# Antibody Fv variants against NrdH-redoxin

The target is NrdH-redoxin from Actinomycetota.

Target sequence: MGVPVSDVTIYWRPMCGYCETLKASLSRRGVTYRTVDIWRDRSKAEIVRAATGGDEIVPTVQVGDRFFVNPSADEVVAALGG

Starting Fv, with heavy (HC) and light (LC) chains each numbered sequentially: VH: QVQLVQSGAEVKKPGSSVKVSCKASGGTSDNYRISWVRQAPGQGLEYLGVIIPDFGITRYNQKFKGRVTITADKSTSTAYMELSSLRSEDTAVYYCARDEVKIVGRHQADYWGQGTMVTVSS VL: DVVMTQSPLSLPVTLGQPASISCRSSQSLVNAFGQNQLYWFQQRPGQSPRRLIYKASNRDSGVPDRFSGSGSGTDFTLKISRVEAEDVGVYYCMQRLEAIATFGQGTKLEIK

All structures and binding effects are computational predictions, not experimental measurements.

## Variant 1: HC N31P + LC L97D

In the starting parent, HC N31 grazes target V69 and N70, and LC L97 grazes target R49 and G54. Note: the pair is expected to weaken the complex. No reliable pose emerges, so contacts cannot explain the loss. The parent stays.

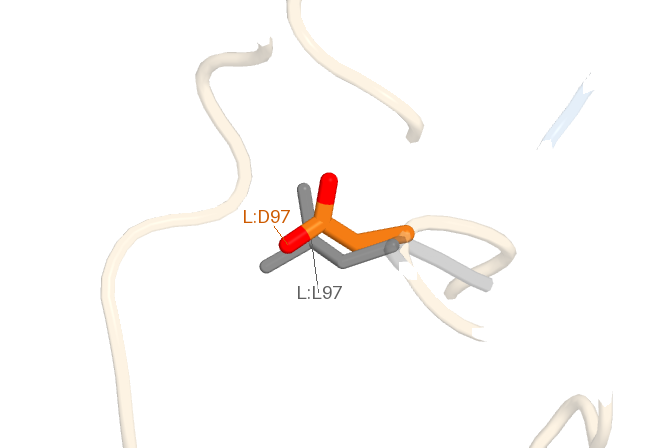
LC L97D, with the old side chain gray and the new one orange; target residues, blue in close-ups, are too distant to appear here. In every panel, a dashed line is a polar contact in that particular model; some don't hold up in repeat predictions, and the text doesn't count them.

## Variant 2: HC V104I + LC Q35V

HC V104 in CDR-H3 rests against target F68, while LC Q35 brushes target A50. The substitutions sharply reduce predicted affinity and are dropped. The complex cannot be modelled with confidence, leaving it unclear whether the extra bulk or the lost amide matters.

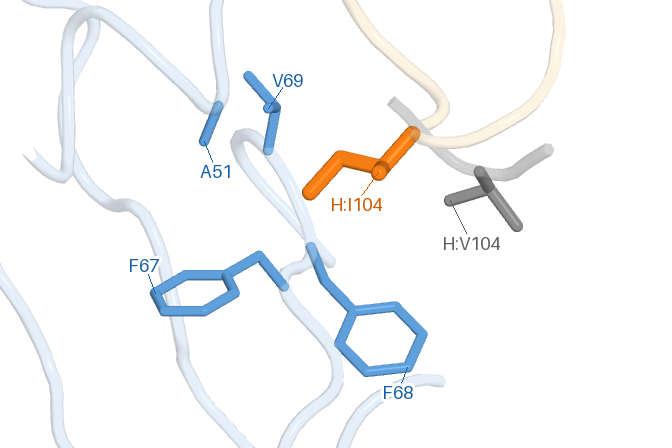
HC V104I with target A51, F67, F68 and V69.

## Variant 3: HC R33S + LC R96Y + LC E98Y

HC R33 and LC R96 both form salt bridges with target D55 and hydrogen-bond to the target backbone, at T52 and G53 respectively. LC E98 pairs with target R49. With these substitutions, modelled binding appears greatly diminished. There is no dependable pose, but removing three charge pairs is a plausible cause. The parent stays.

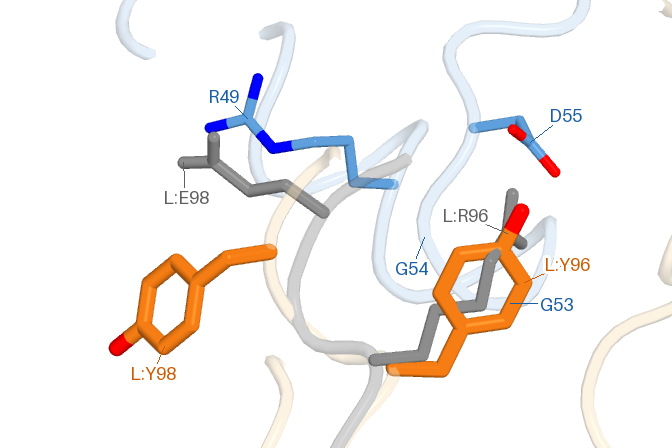
LC E98Y + LC R96Y laid onto the parent's pose, with target R49, G53, G54 and D55.

## Variant 4: HC N31M + HC V101F

HC N31 grazes target V69 and N70, and HC V101 in CDR-H3 sits against target T52 and I57. Note: the pair is expected to strengthen the complex, and this variant becomes the parent.

HC M31 packs against target I57, V69 and N70, while HC F101 keeps valine's contacts and adds target V69. Fuller coverage of this hydrophobic patch probably helps. Elsewhere, HC K102 gains hydrogen bonds to the target backbone, HC R59 replaces HC R33 as a partner of target D55, and LC R96 loses its backbone bond.

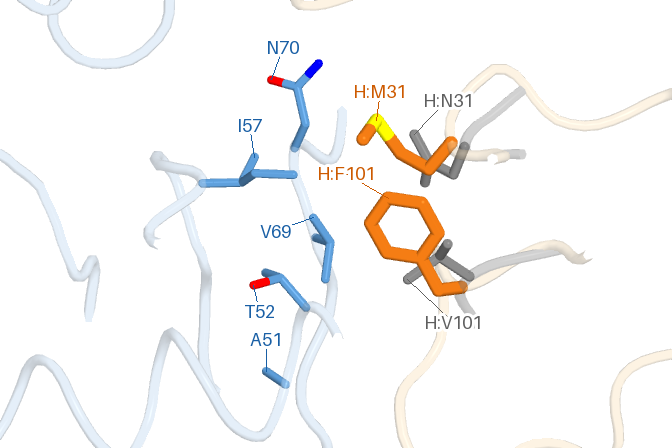
HC V101F + HC N31M, the old binder laid onto the new pose, with target A51, T52, I57, V69 and N70.

## Variant 5: HC F101V + LC E98R

HC F101 covers target T52, I57 and V69, whereas LC E98 now only skims target G53 and G54. The substitutions reduce predicted affinity and are dropped. HC V101 reaches only target I57. LC R98 forms a salt bridge with target E46 but lies against the like-charged target R49. Losing the aromatic ring likely outweighs any benefit from that bridge.

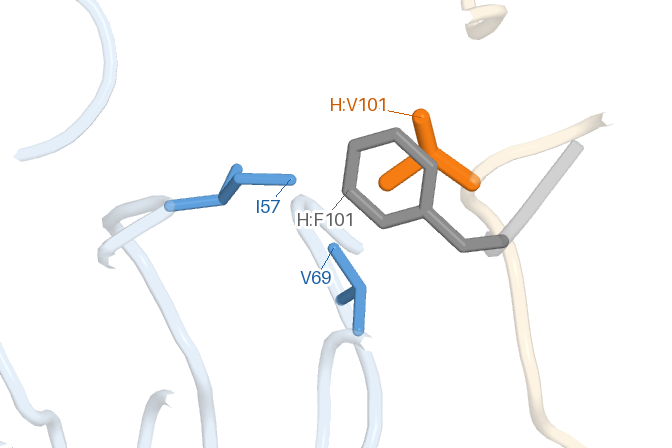
HC F101V, the old binder laid onto the new pose, with target I57 and V69.

## Variant 6: LC E98R + LC A99G

Both CDR-L3 residues lightly touch target G53 and G54, and LC A99 also brushes target D55. With this pair, computed binding appears enhanced, and the variant becomes the parent.

LC R98 again bridges to target E46, LC G99 makes a backbone hydrogen bond with target G54, and HC R33 regains target D55 from HC R59. Glycine may let the two backbones approach more easily, although its contribution is not isolated.

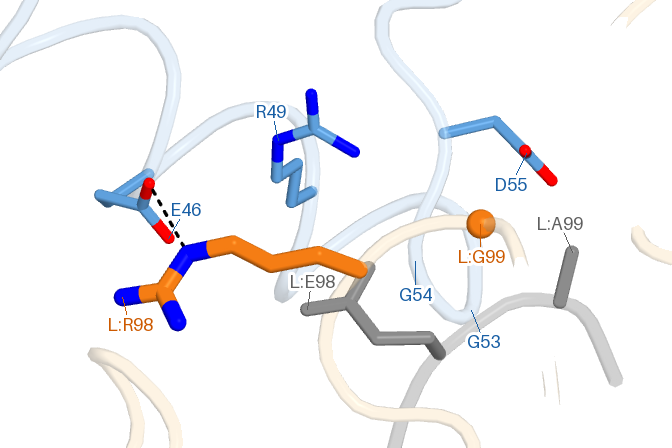
LC E98R + LC A99G with target E46, R49, G53, G54 and D55.

## Variant 7: HC S29D + HC M31N + HC A109L

HC M31 lies against target V69 and N70, while HC S29 and HC A109 make no lasting target contact. Note: the combination is expected to strengthen the complex, and it is carried forward as the parent.

The restored HC N31 hydrogen-bonds to target N70. HC D29 and HC L109 stay off the interface, yet CDR-H3 contacts change: HC H107 meets target T52 and G53, HC Q108 bonds to the target G53 backbone, and HC V104 leaves target A51 and F67. Part of the gain may therefore come from loop shape.

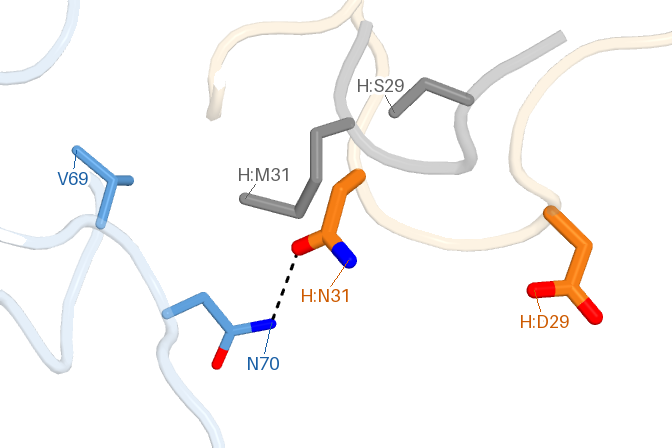
HC M31N + HC S29D with target V69 and N70.

## Variant 8: HC D30I + HC K102H + HC Q108L

HC K102 lies along target V69, bonds to the target N70 backbone and pairs with target E75. HC Q108 bonds to the target G53 backbone, and HC D30 grazes target Y18. The substitutions greatly reduce predicted affinity and are dropped. No trustworthy pose results. Histidine, shorter and mostly neutral, probably cannot replace lysine, and leucine's side chain cannot hydrogen-bond.

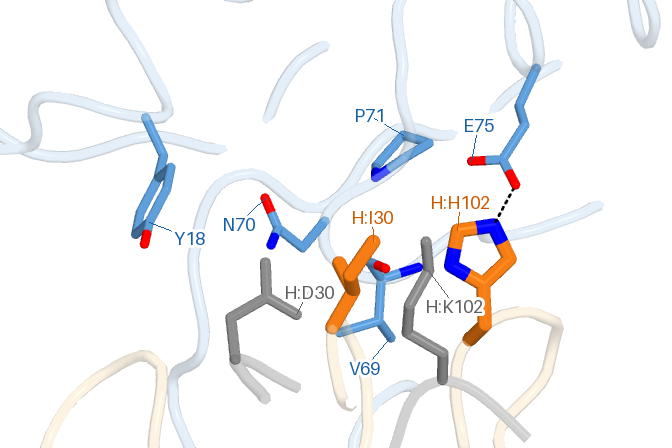
HC K102H + HC D30I with target Y18, V69, N70, P71 and E75.

## Variant 9: HC R33W + LC R96K

Both arginines hold target D55 and the nearby backbone. With these substitutions, predicted binding appears severely diminished, so the parent stays. The pose is uncertain. Tryptophan removes one charge, and lysine keeps the other but lacks the flat guanidinium group that may let arginine engage carboxylate and backbone together.

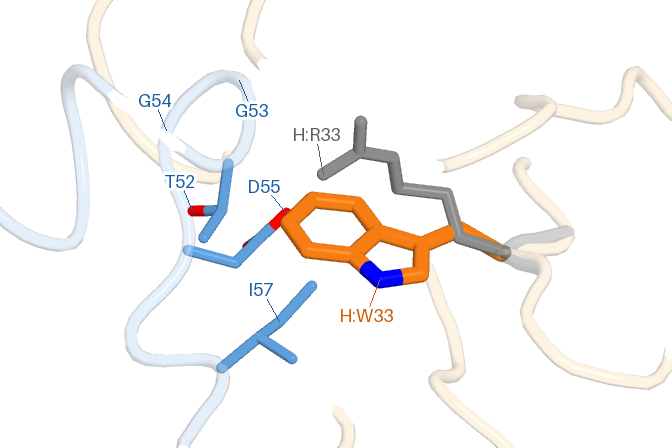
HC R33W laid onto the parent's pose, with target T52, G53, G54, D55 and I57.

## Variant 10: HC F55Y + LC G99L

HC F55 in CDR-H2 nestles among target Y18, I57, V58 and N70, while LC G99 now just touches target G54. Note: the pair is expected to weaken the complex substantially, and is dropped. Without a reliable pose, a buried hydroxyl and a crowding leucine both remain possible causes.

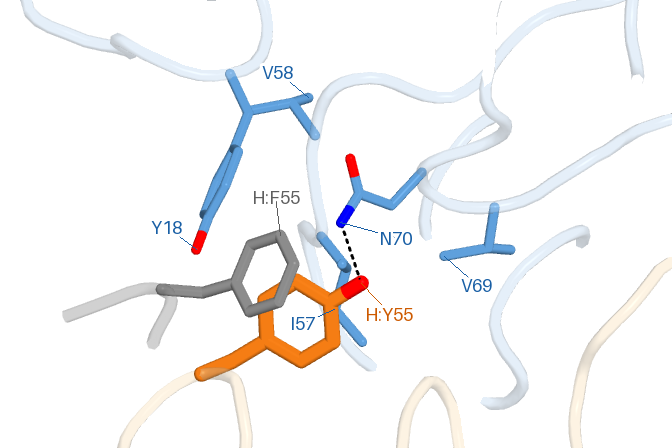
HC F55Y with target Y18, I57, V58, V69 and N70.

## Variant 11: LC R96M + LC R98Y

LC R96 engages target D55 and the G53 backbone, and LC R98 pairs with target E46. The substitutions sharply reduce computed affinity, so the parent stays. LC M96 merely brushes target G53, and LC Y98 skims target R49 and G54. The two lost salt bridges likely explain the drop, even though HC R59 picks up target D55.

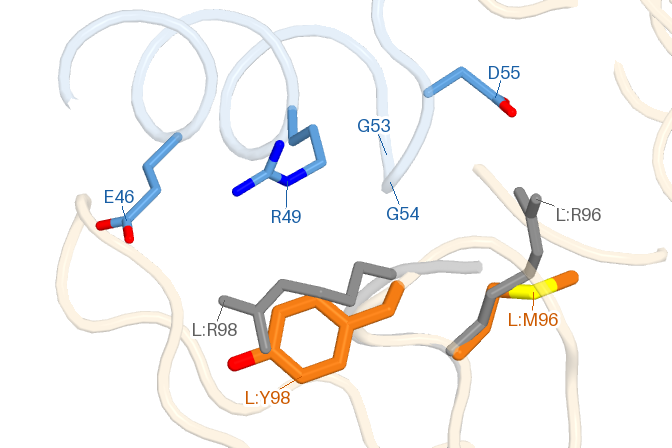
LC R98Y + LC R96M with target E46, R49, G53, G54 and D55.

## Variant 12: HC N31T + HC H107L + LC L97H

HC N31 hydrogen-bonds to target N70, HC H107 rests on target T52 and G53, and LC L97 grazes target G54. With all three substitutions, modelled binding appears much diminished, and none is kept. HC T31 makes only glancing contacts, the other two make no steady ones, and HC K102 trades its bond to target N70 for one to V69. New packing elsewhere in CDR-H3 apparently cannot compensate.

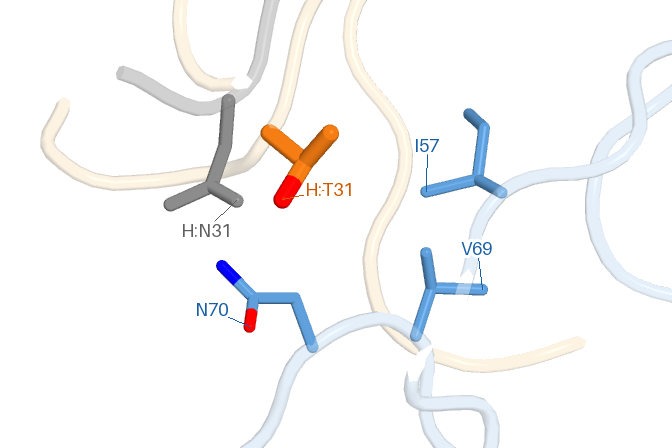
HC N31T with target I57, V69 and N70.

## Variant 13: HC K102W + LC A32L

HC K102 contacts target V69, N70 and E75, while LC A32 skims target E46, I47 and A50. Note: the pair is expected to weaken the complex greatly, so the parent stays. LC L32 packs against target E46 and I47, but the pose shifts and HC W102 scarcely reaches target V69. Either the lost polar contacts or displacement by the bulkier residues could be responsible.

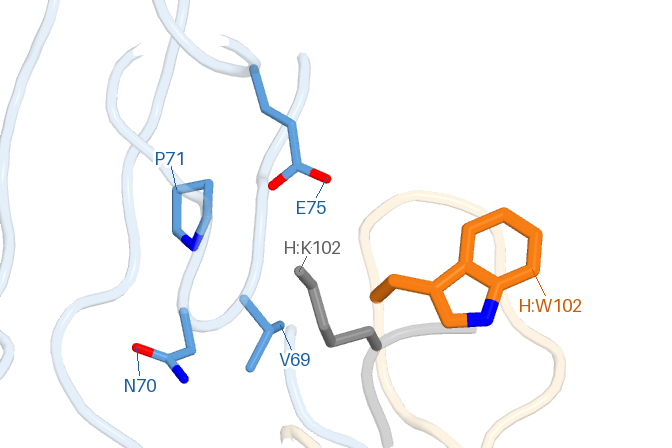
HC K102W with target V69, N70, P71 and E75.

## Variant 14: HC Q108G + LC R98E

HC Q108 bonds to the target G53 backbone, and LC R98 pairs with target E46 close to target R49. The substitutions are roughly neutral for predicted affinity, and the parent is retained. HC G108 loses contact, but LC E98 bridges to target R49 and LC G99 regains its bond to target G54. The links from HC N31 to target N70 and HC K102 to target E75 also lapse. Gains and losses seem to cancel.

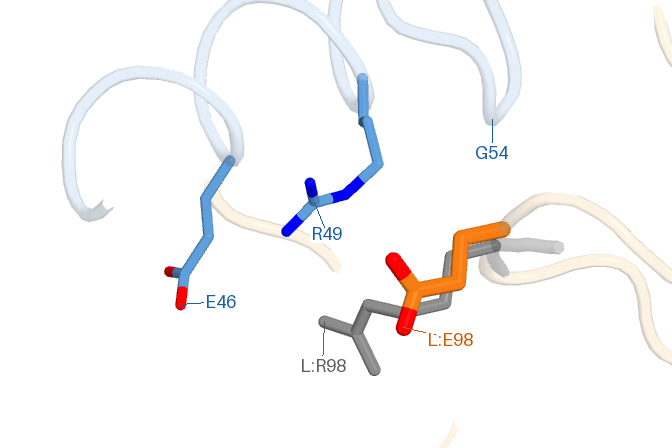
LC R98E with target E46, R49 and G54.

## Variant 15: HC F101S + HC H107R

HC F101 covers target I57 and V69, and HC H107 sits against target T52 and G53. With this pair, computed binding appears strongly diminished, and it is dropped. Neither new residue holds a target contact, and LC F33 loses target I47. Serine is probably too small and polar for the hydrophobic patch, though the arginine may share the blame.

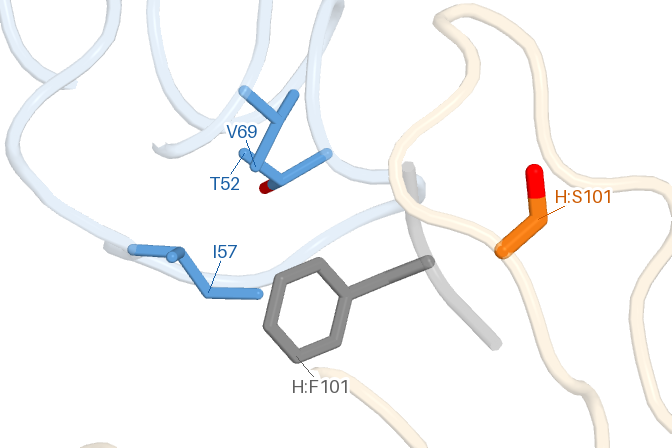
HC F101S with target T52, I57 and V69.

## The final design and what the target favors

Variant 7 ranks highest, with predicted binding far better than the start. Its net substitutions are HC S29D + HC V101F + HC A109L + LC E98R + LC A99G.

Final sequence: VH: QVQLVQSGAEVKKPGSSVKVSCKASGGTDDNYRISWVRQAPGQGLEYLGVIIPDFGITRYNQKFKGRVTITADKSTSTAYMELSSLRSEDTAVYYCARDEFKIVGRHQLDYWGQGTMVTVSS VL: DVVMTQSPLSLPVTLGQPASISCRSSQSLVNAFGQNQLYWFQQRPGQSPRRLIYKASNRDSGVPDRFSGSGSGTDFTLKISRVEAEDVGVYYCMQRLRGIATFGQGTKLEIK

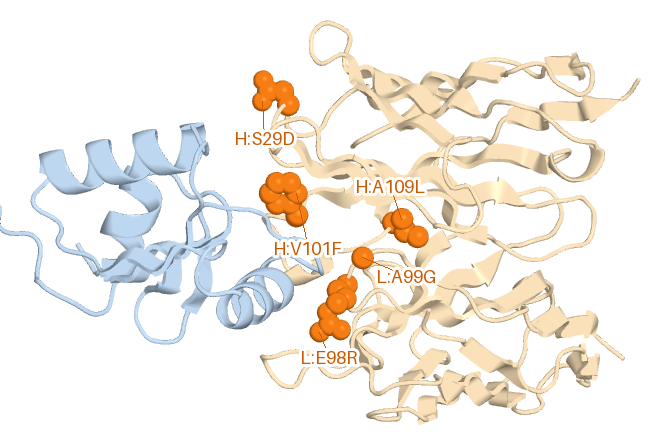
The final complex, with the target pale blue, the binder pale orange and side chains that differ from the start as orange spheres.

Every variant combines substitutions, so single-position preferences are inferences. The predictions favor arginines at HC 33 and LC 96 to hold target D55 and the adjacent backbone, and phenylalanines at HC 55 and HC 101 to cover the surface around target I57 and V69. LC F33, never varied, covers target I47, A50, A51 and F67.

Around this core, they favor lysine at HC 102, asparagine at HC 31, histidine at HC 107 and a small residue at LC 99. LC 98 appears to accept either charge, pairing with target E46 as arginine or target R49 as glutamate. The predictions disfavor removing the charges around target D55, shrinking HC F101, and placing bulky uncharged residues at HC 102, LC 98 or LC 99.